Mutations in a minibinder designed against a Flavobacteriaceae histidine phosphatase

The target is a histidine phosphatase superfamily protein (Branch 1) from Flavobacteriaceae. Its site combines a helix, neighbouring strands and loops, including the end of the chain. The binder is a helical protein of 70 residues. All structures and binding effects described here are computed predictions and may be mistaken.

Target sequence: MLRHLIILCIACFSINVMSQIQNTDNITTYYFIRHAEKDRSNPSEKNPHLTAVGHQRAADWNDILQHITFDAVYATDYHRTKETAQPVAEKNNLQLTIYNTKAYYNEAFKLATQGKTVLVVGHSNTTPEFVNAVIGRNKYGPIDDANNGNLYIVTISDAFTNATLLTIN

Starting binder sequence: MKVDPGMTAEELAELLEELLKASPDDREVQIESAKLIVRFQAADPGDTEAYQRLTRREREFLEAYARSPR

Backbone model:
Amino acid sequence: MLRHLIILCIACFSINVMSQIQNTDNITTYYFIRHAEKDRSNPSEKNPHLTAVGHQRAADWNDILQHITFDAVYATDYHRTKETAQPVAEKNNLQLTIYNTKAYYNEAFKLATQGKTVLVVGHSNTTPEFVNAVIGRNKYGPIDDANNGNLYIVTISDAFTNATLLTIN
Amino acid sequence: MKVDPGMTAEELAELLEELLKASPDDREVQIESAKLIVRFQAADPGDTEAYQRLTRREREFLEAYARSPR
């Protein structure tokens, strides 16, 4: 009698622990950054590459994020965003997934990224708009043109949505 | 600032965010602080073993800058 009650209590405790673990297993995590420093020497160039400083910042992003295992890396179809994303994508053995700023947070994106850890590289105006769309409120404004150092970290589960912002100079 | 090895991952991340803001011109501090912040924010926020999982160099970094007045 007593041994069966002890075994039953242990099993109930184990079930509760597994339930709490499972409640946290369906977490979607987005890391959002703007492209690194672009070449501004030709103001007529619509698709500039990164500067040497920009390439160093792309490498620095890879260093900062080195302990994160990414499932996908998204970039817009510009040299500067793709080059910013490339070191992280290469470290994780991923090809870049291209997205369009006119249809960024749609149902296809949500389904493809649910439960995953994802880097998203965009632009000074569209990156904070994307973050705001994910969190469902207007929290972040446009990024200052001289600021290439914002990292937005967004975590989503059935129970919560959380967004934090770090600025790395 | 003081580092307590029993601090949660959330508390350590908050401490490092203060360090990041206080050291805007120190590239090493910027990168190393951001790296640890990202790691702690990815952990369980109530994790009290977060400090113990750091390498010796990471602990030395955190303790050296936590003792410096701003």

The starting binder engages the target mainly through its second helix. Its Ala34, Ile37 and Val38 meet a nonpolar patch formed by target Ile64, Leu65, Ile68, Leu166 and Ile168. Binder Arg27 and Lys35 form salt bridges with target Asp60 and Asp63, respectively, and binder Gln30 hydrogen-bonds to the backbone of target Asn169. Each step mutates the current lead, initially this design, and is compared with it.

The first step puts leucine in place of Ala34 and methionine in place of Gln41, and predicted binding is about unchanged. Leucine keeps alanine's contacts with target Ile64 and Ile168 and adds Leu151 and Leu166, while binder Ile37 loses Leu166. Methionine trades a hydrogen bond to target Thr164 for packing against Thr164 and Ile153. The added nonpolar contact brings no net gain, and the starting design stays.

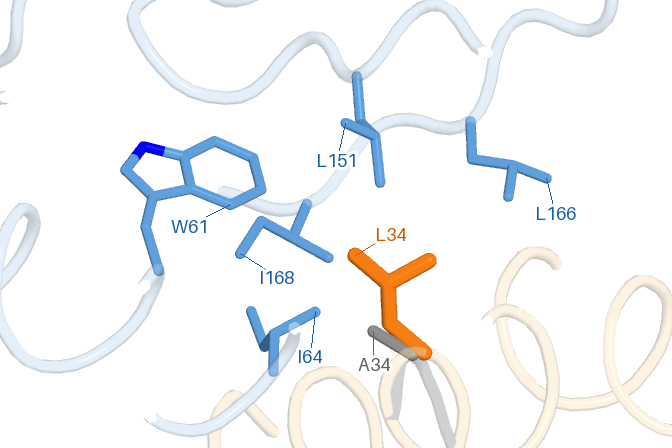
Leucine in place of Ala34 near target Ile64, Leu151, Leu166 and Ile168, with the old side chain gray, the new one orange and target residues blue. Here and below, any dashes link polar atoms that lie close in one sampled model; the text follows the consensus of the predictions, so the two can differ.

Alanine in place of Lys35, with methionine in place of Gln41, gives a better predicted binder, which becomes the current lead. Alanine gives up the salt bridge to target Asp63 and the contact with Gln66 but still meets Ile64. Methionine rests against target Thr164. Elsewhere, binder Arg27 gains target Gln56, Pro24 loses a backbone hydrogen bond to target Asn169, and Glu32 no longer lies close to the like-charged Asp63. Relief of that repulsion may help, though neither mutation can be credited alone.

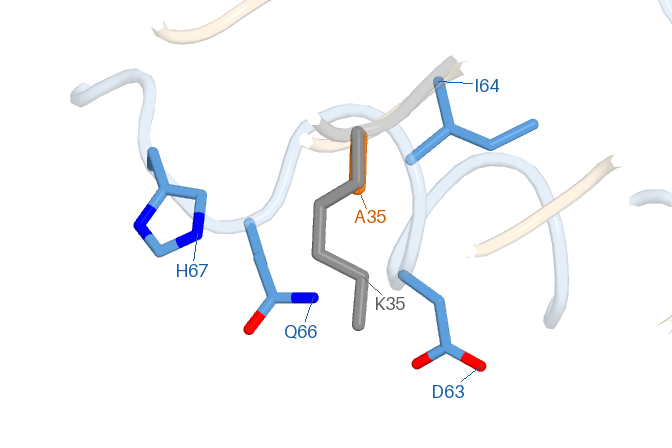
Alanine in place of Lys35, with target Asp63, Ile64, Gln66 and His67.

With leucine in place of Pro24 and asparagine in place of Ile31, the design is a poorer predicted binder. Loop position 24 only grazes target Asn169 either way. Asparagine keeps the contacts with target Asp60 and Ile64 and adds a hydrogen bond to Asp60. That bond may not repay the cost of placing a polar amide beside Ile64, or the loop may miss its rigid proline.

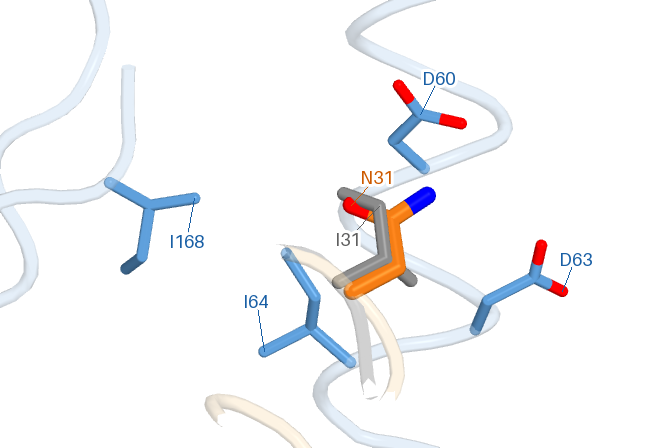
Asparagine in place of Ile31, with target Asp60, Asp63, Ile64 and Ile168.

Lysine in place of Arg39 and glutamine in place of Met41 leave predicted binding much the same, and the lead is retained. Lysine lies against target His67 as arginine does, while the restored glutamine only brushes Ile153 and Thr164. This suggests that methionine alone does not account for the earlier gain.

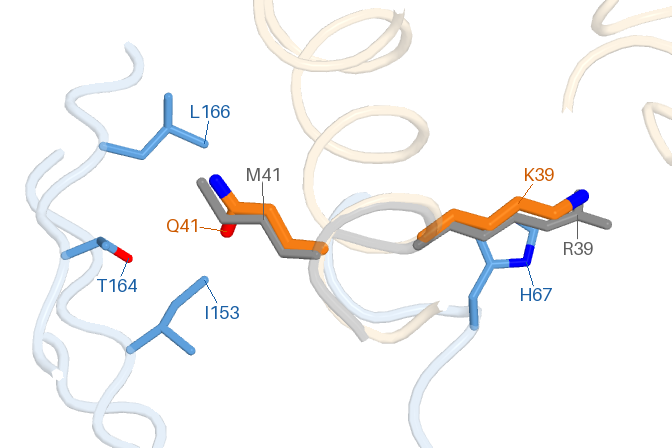
Glutamine in place of Met41 and lysine in place of Arg39, with target His67, Ile153 and Thr164.

The next step, leucine in place of Ile31 and arginine in place of Ala35, yields a comparable predicted binder and is not kept. Leucine preserves the contacts with target Asp60 and Ile64. Arginine restores the salt bridge to target Asp63 and also reaches Gln66 and His67. The bridge appears dispensable, perhaps because water competes well for charges at the edge of a site.

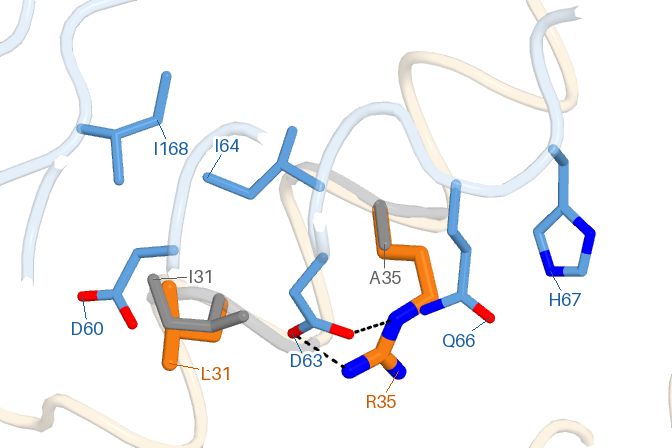
Arginine in place of Ala35 and leucine in place of Ile31, with target Asp60, Asp63, Ile64, Gln66 and His67.

Alanine in place of Glu14 and phenylalanine in place of Arg39 make a better predicted binder, and both are carried forward. Position 14, in the first helix, has no lasting target contact before or after. Phenylalanine takes over the contact with target His67, while binder Ile31 loses target Ile64. An aromatic ring may suit the histidine better than a flexible, charged chain does, but alanine could also contribute by favoring the helix.

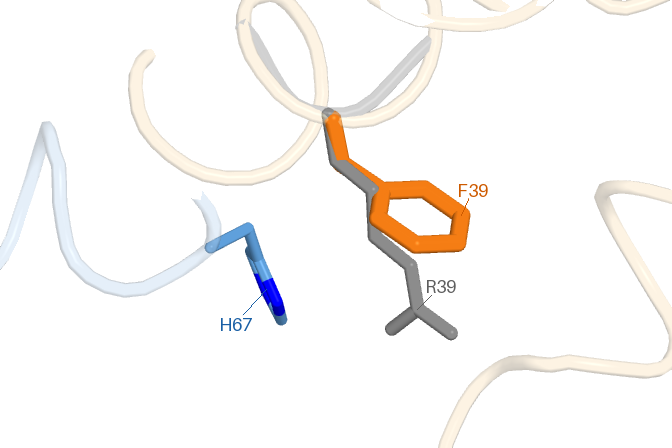
Phenylalanine in place of Arg39, with target His67.

Predicted binding holds level with glycine in place of Asp44 and serine in place of Thr55. Both are loop positions that stay clear of the target, which probably explains the indifference. The current lead stands.

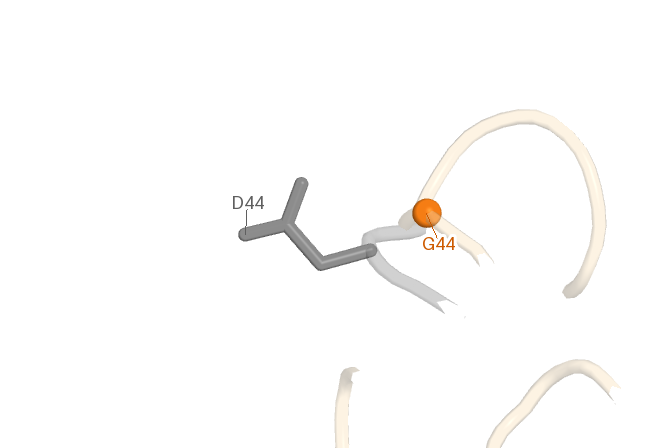
Glycine in place of Asp44, with no target residue near enough to show.

A far poorer predicted binder results from alanine in place of Lys21 and phenylalanine in place of Leu62. Neither original residue holds a steady target contact, nor does the alanine. Phenylalanine, on the fourth helix, now reaches target Leu166 and Ile168, but the binder shifts, separating its Glu17 from target Leu166 and its Val38 from target Leu65. The ring may be wedging the existing interface apart.

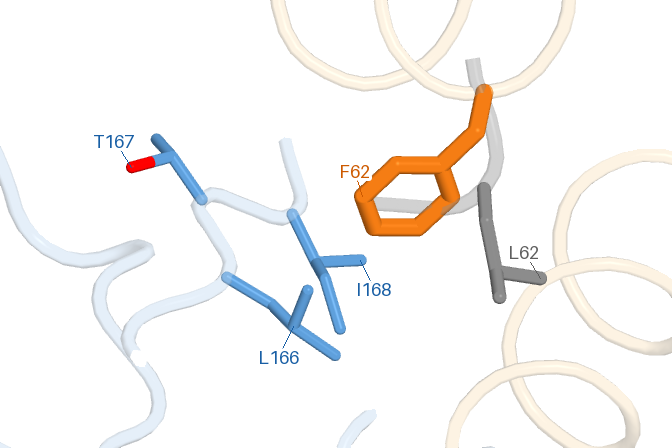
Phenylalanine in place of Leu62, with target Leu166, Thr167 and Ile168 and the old binder superimposed on the new pose.

Leucine in place of Ala34, now with serine in place of Ala42, produces a much poorer predicted binder. Leucine again adds target Leu166, while serine sits loosely by target Tyr31 and Ile68. The pose moves, binder Glu17 and Ile37 lose Leu166, and the Gln30 hydrogen bond breaks. Because this leucine is tolerated in the first step, the serine, or the combination in this newer lead, is the likelier cause.

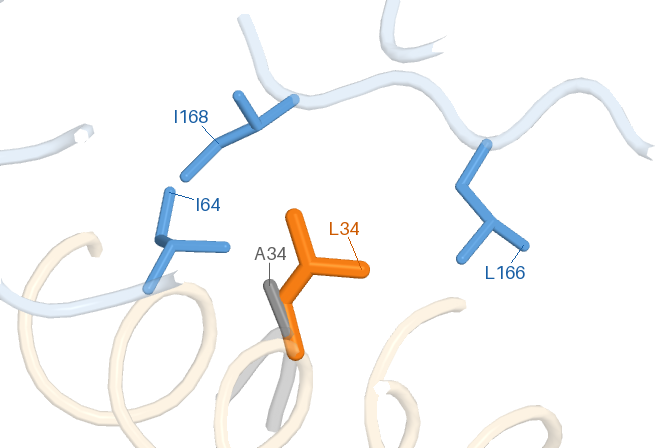
Leucine in place of Ala34, with target Ile64, Leu166 and Ile168.

Valine in place of Glu17 and lysine in place of Pro24 make little difference to predicted binding and are not adopted. The shorter valine largely withdraws from target Leu166, and lysine, like proline, hardly reaches Asn169. Although the pose shifts, neither original side chain seems essential.

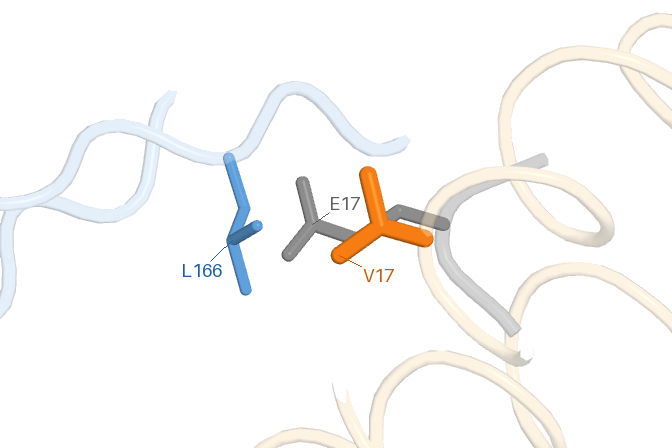
Valine in place of Glu17, with target Leu166.

The variant with lysine in place of Gln30 and phenylalanine in place of Val38 is a far poorer predicted binder. It cannot be placed reliably on the target, so its contacts are unknown. In the lead, Gln30 bonds to the backbone of target Asn169 and Val38 fits against Leu65 and Ile68. Losing the amide, crowding the valine's space, or both could be responsible.

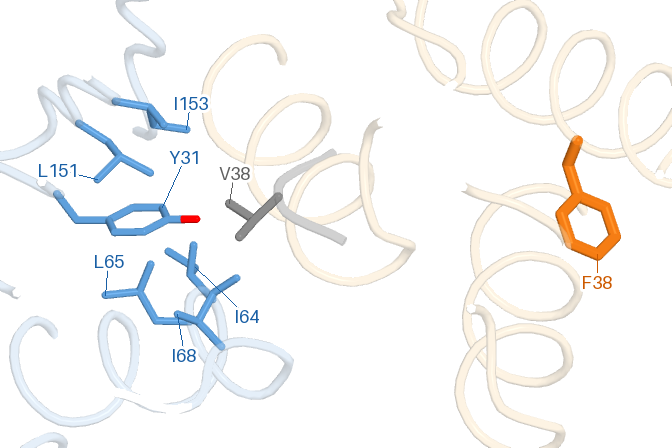
Phenylalanine in place of Val38, overlaid on the earlier design's pose, with target Tyr31, Ile64, Leu65 and Ile68.

Glycine in place of Asp44, this time with valine in place of Ala66, gives an equivalent predicted binder. Neither the loop position nor the fourth-helix position engages the target before or after, and the lead is unchanged.

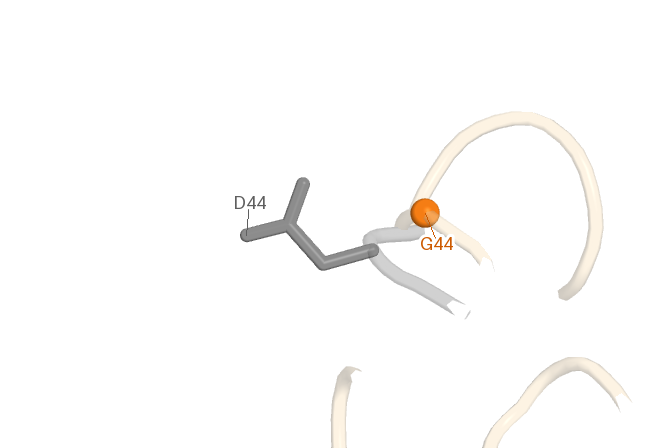
Glycine in place of Asp44, with no target residue within drawing distance.

Phenylalanine in place of Leu20 and valine in place of Ala42 make the design a much poorer predicted binder. The larger side chains turn glancing contacts into firm ones, with target Ile168 and Ile68 respectively. However, binder Glu17 and Ile37 lose target Leu166, and Val38 loses target Leu65. Extra bulk on the flanks may prop the second helix away from the nonpolar patch.

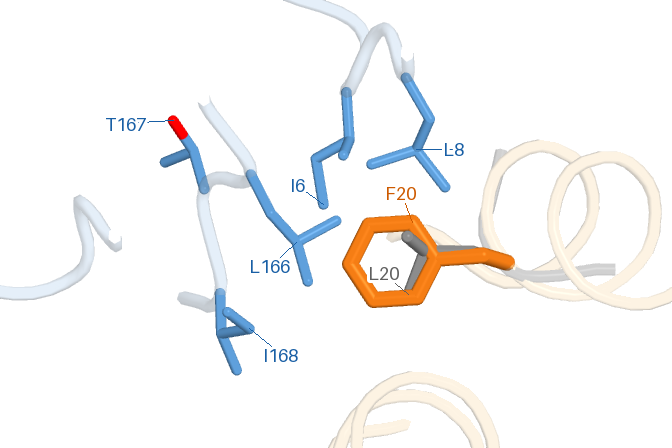
Phenylalanine in place of Leu20, with target Leu166, Thr167 and Ile168 and the old binder superimposed on the new pose.

Tryptophan in place of both Leu20 and Ala34 gives a far poorer predicted binder. Trp20 loses leucine's faint contact with target Thr167 and Ile168. Trp34 meets target Ile64, Leu166 and Ile168, but the binder adopts a different pose, suggesting that the original arrangement cannot hold both large rings.

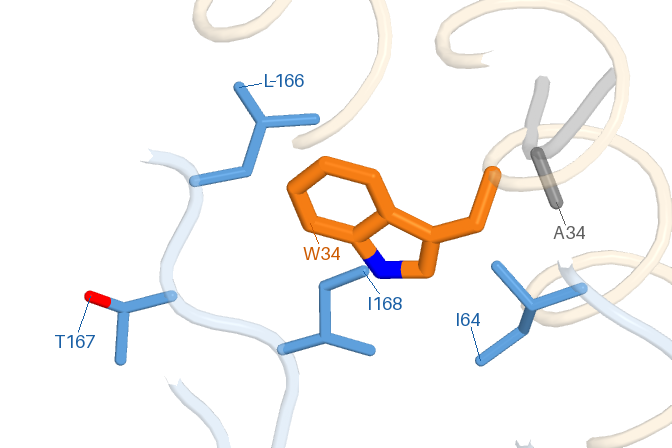
Tryptophan in place of Ala34, with target Ile64, Leu166 and Ile168 and the old binder superimposed on the new pose.

With asparagine in place of both Leu36 and Phe39, the result is a much poorer predicted binder. Position 36 still skims target His67 and position 39 still rests on it, but the binder slides. New contacts, including a salt bridge from binder Glu10 to target Lys139, accompany the loss of the Gln30 hydrogen bond and of packing by Ile37 and Val38. Asparagine offers little nonpolar surface and is a weak helix former, and either property could unsettle the second helix.

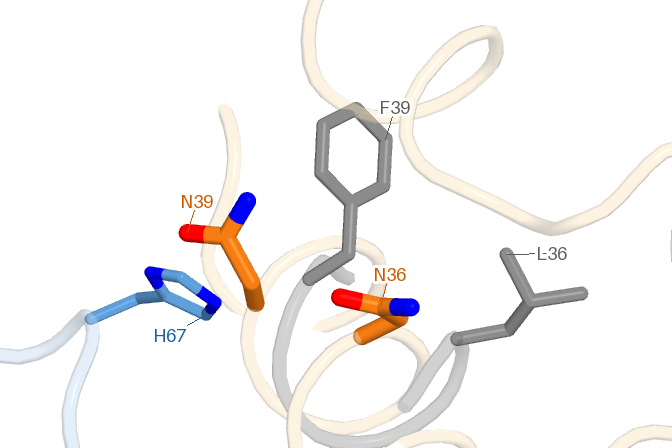
Asparagine in place of Phe39 and Leu36, with target His67 and the old binder superimposed on the new pose.

Glutamine in place of Glu17 and proline in place of Ile37 yield a far poorer predicted binder, with no dependable placement on the target. Both original residues contact target Leu166. Since position 17 tolerates valine, the likelier cause is proline, which lacks the backbone hydrogen needed in the middle of a helix.

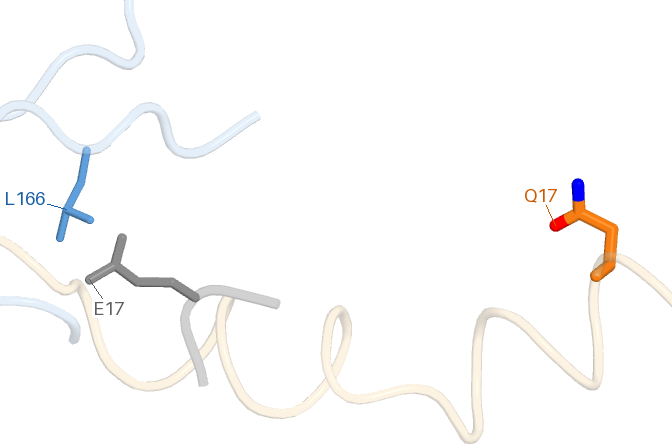
Glutamine in place of Glu17, overlaid on the earlier design's pose, with target Leu166.

Methionine in place of Ile31 and lysine in place of Ile37 give a much poorer predicted binder. Methionine keeps target Asp60 and regains Ile64. Lysine still lies against target Leu166, but binder Glu17 loses that residue and the Gln30 hydrogen bond disappears. A charge against the nonpolar patch is a plausible cause, though the two mutations are not separated.

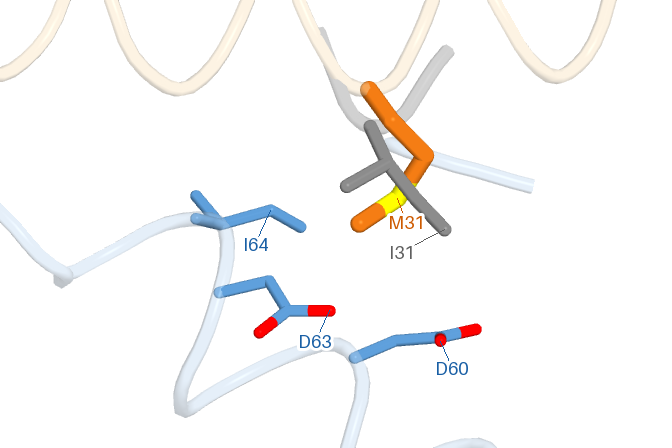
Methionine in place of Ile31, with target Asp60, Asp63 and Ile64.

The best design overall carries alanine in place of Glu14 and Lys35, phenylalanine in place of Arg39 and methionine in place of Gln41. It is a better predicted binder than the start, with a confidently modelled interface.

Final binder sequence: MKVDPGMTAEELAALLEELLKASPDDREVQIESAALIVFFMAADPGDTEAYQRLTRREREFLEAYARSPR

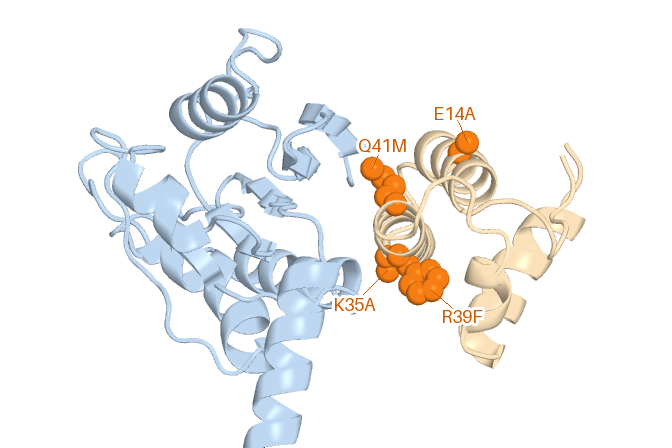
The final complex, with the target pale blue, the binder pale orange and side chains that differ from the start as orange spheres.

The predictions favor an intact second helix that presents compact nonpolar side chains to the target: Ala34 against Ile64 and Ile168, Ile37 against Leu166, and Val38 against Leu65 and Ile68. Polar anchors surround this core, with binder Arg27 pairing with target Asp60, Gln30 bonding to the backbone of target Asn169, and Glu58 bonding to target His67. The best design also offers an aromatic ring at position 39 for His67, an aliphatic side chain at 31 and a small one at 42. Alanine suffices at 35, with no salt bridge to target Asp63, and methionine at 41 covers target Ile153 and Thr164 without appearing essential.

Because the mutations come in pairs, the cautions for single positions are tentative. The predictions disfavor large rings at binder positions 20, 34, 38 and 62, proline or lysine at 37, and asparagine at 31, 36 and 39. Above all, they disfavor new contacts that come at the cost of the second helix's fit against the nonpolar patch.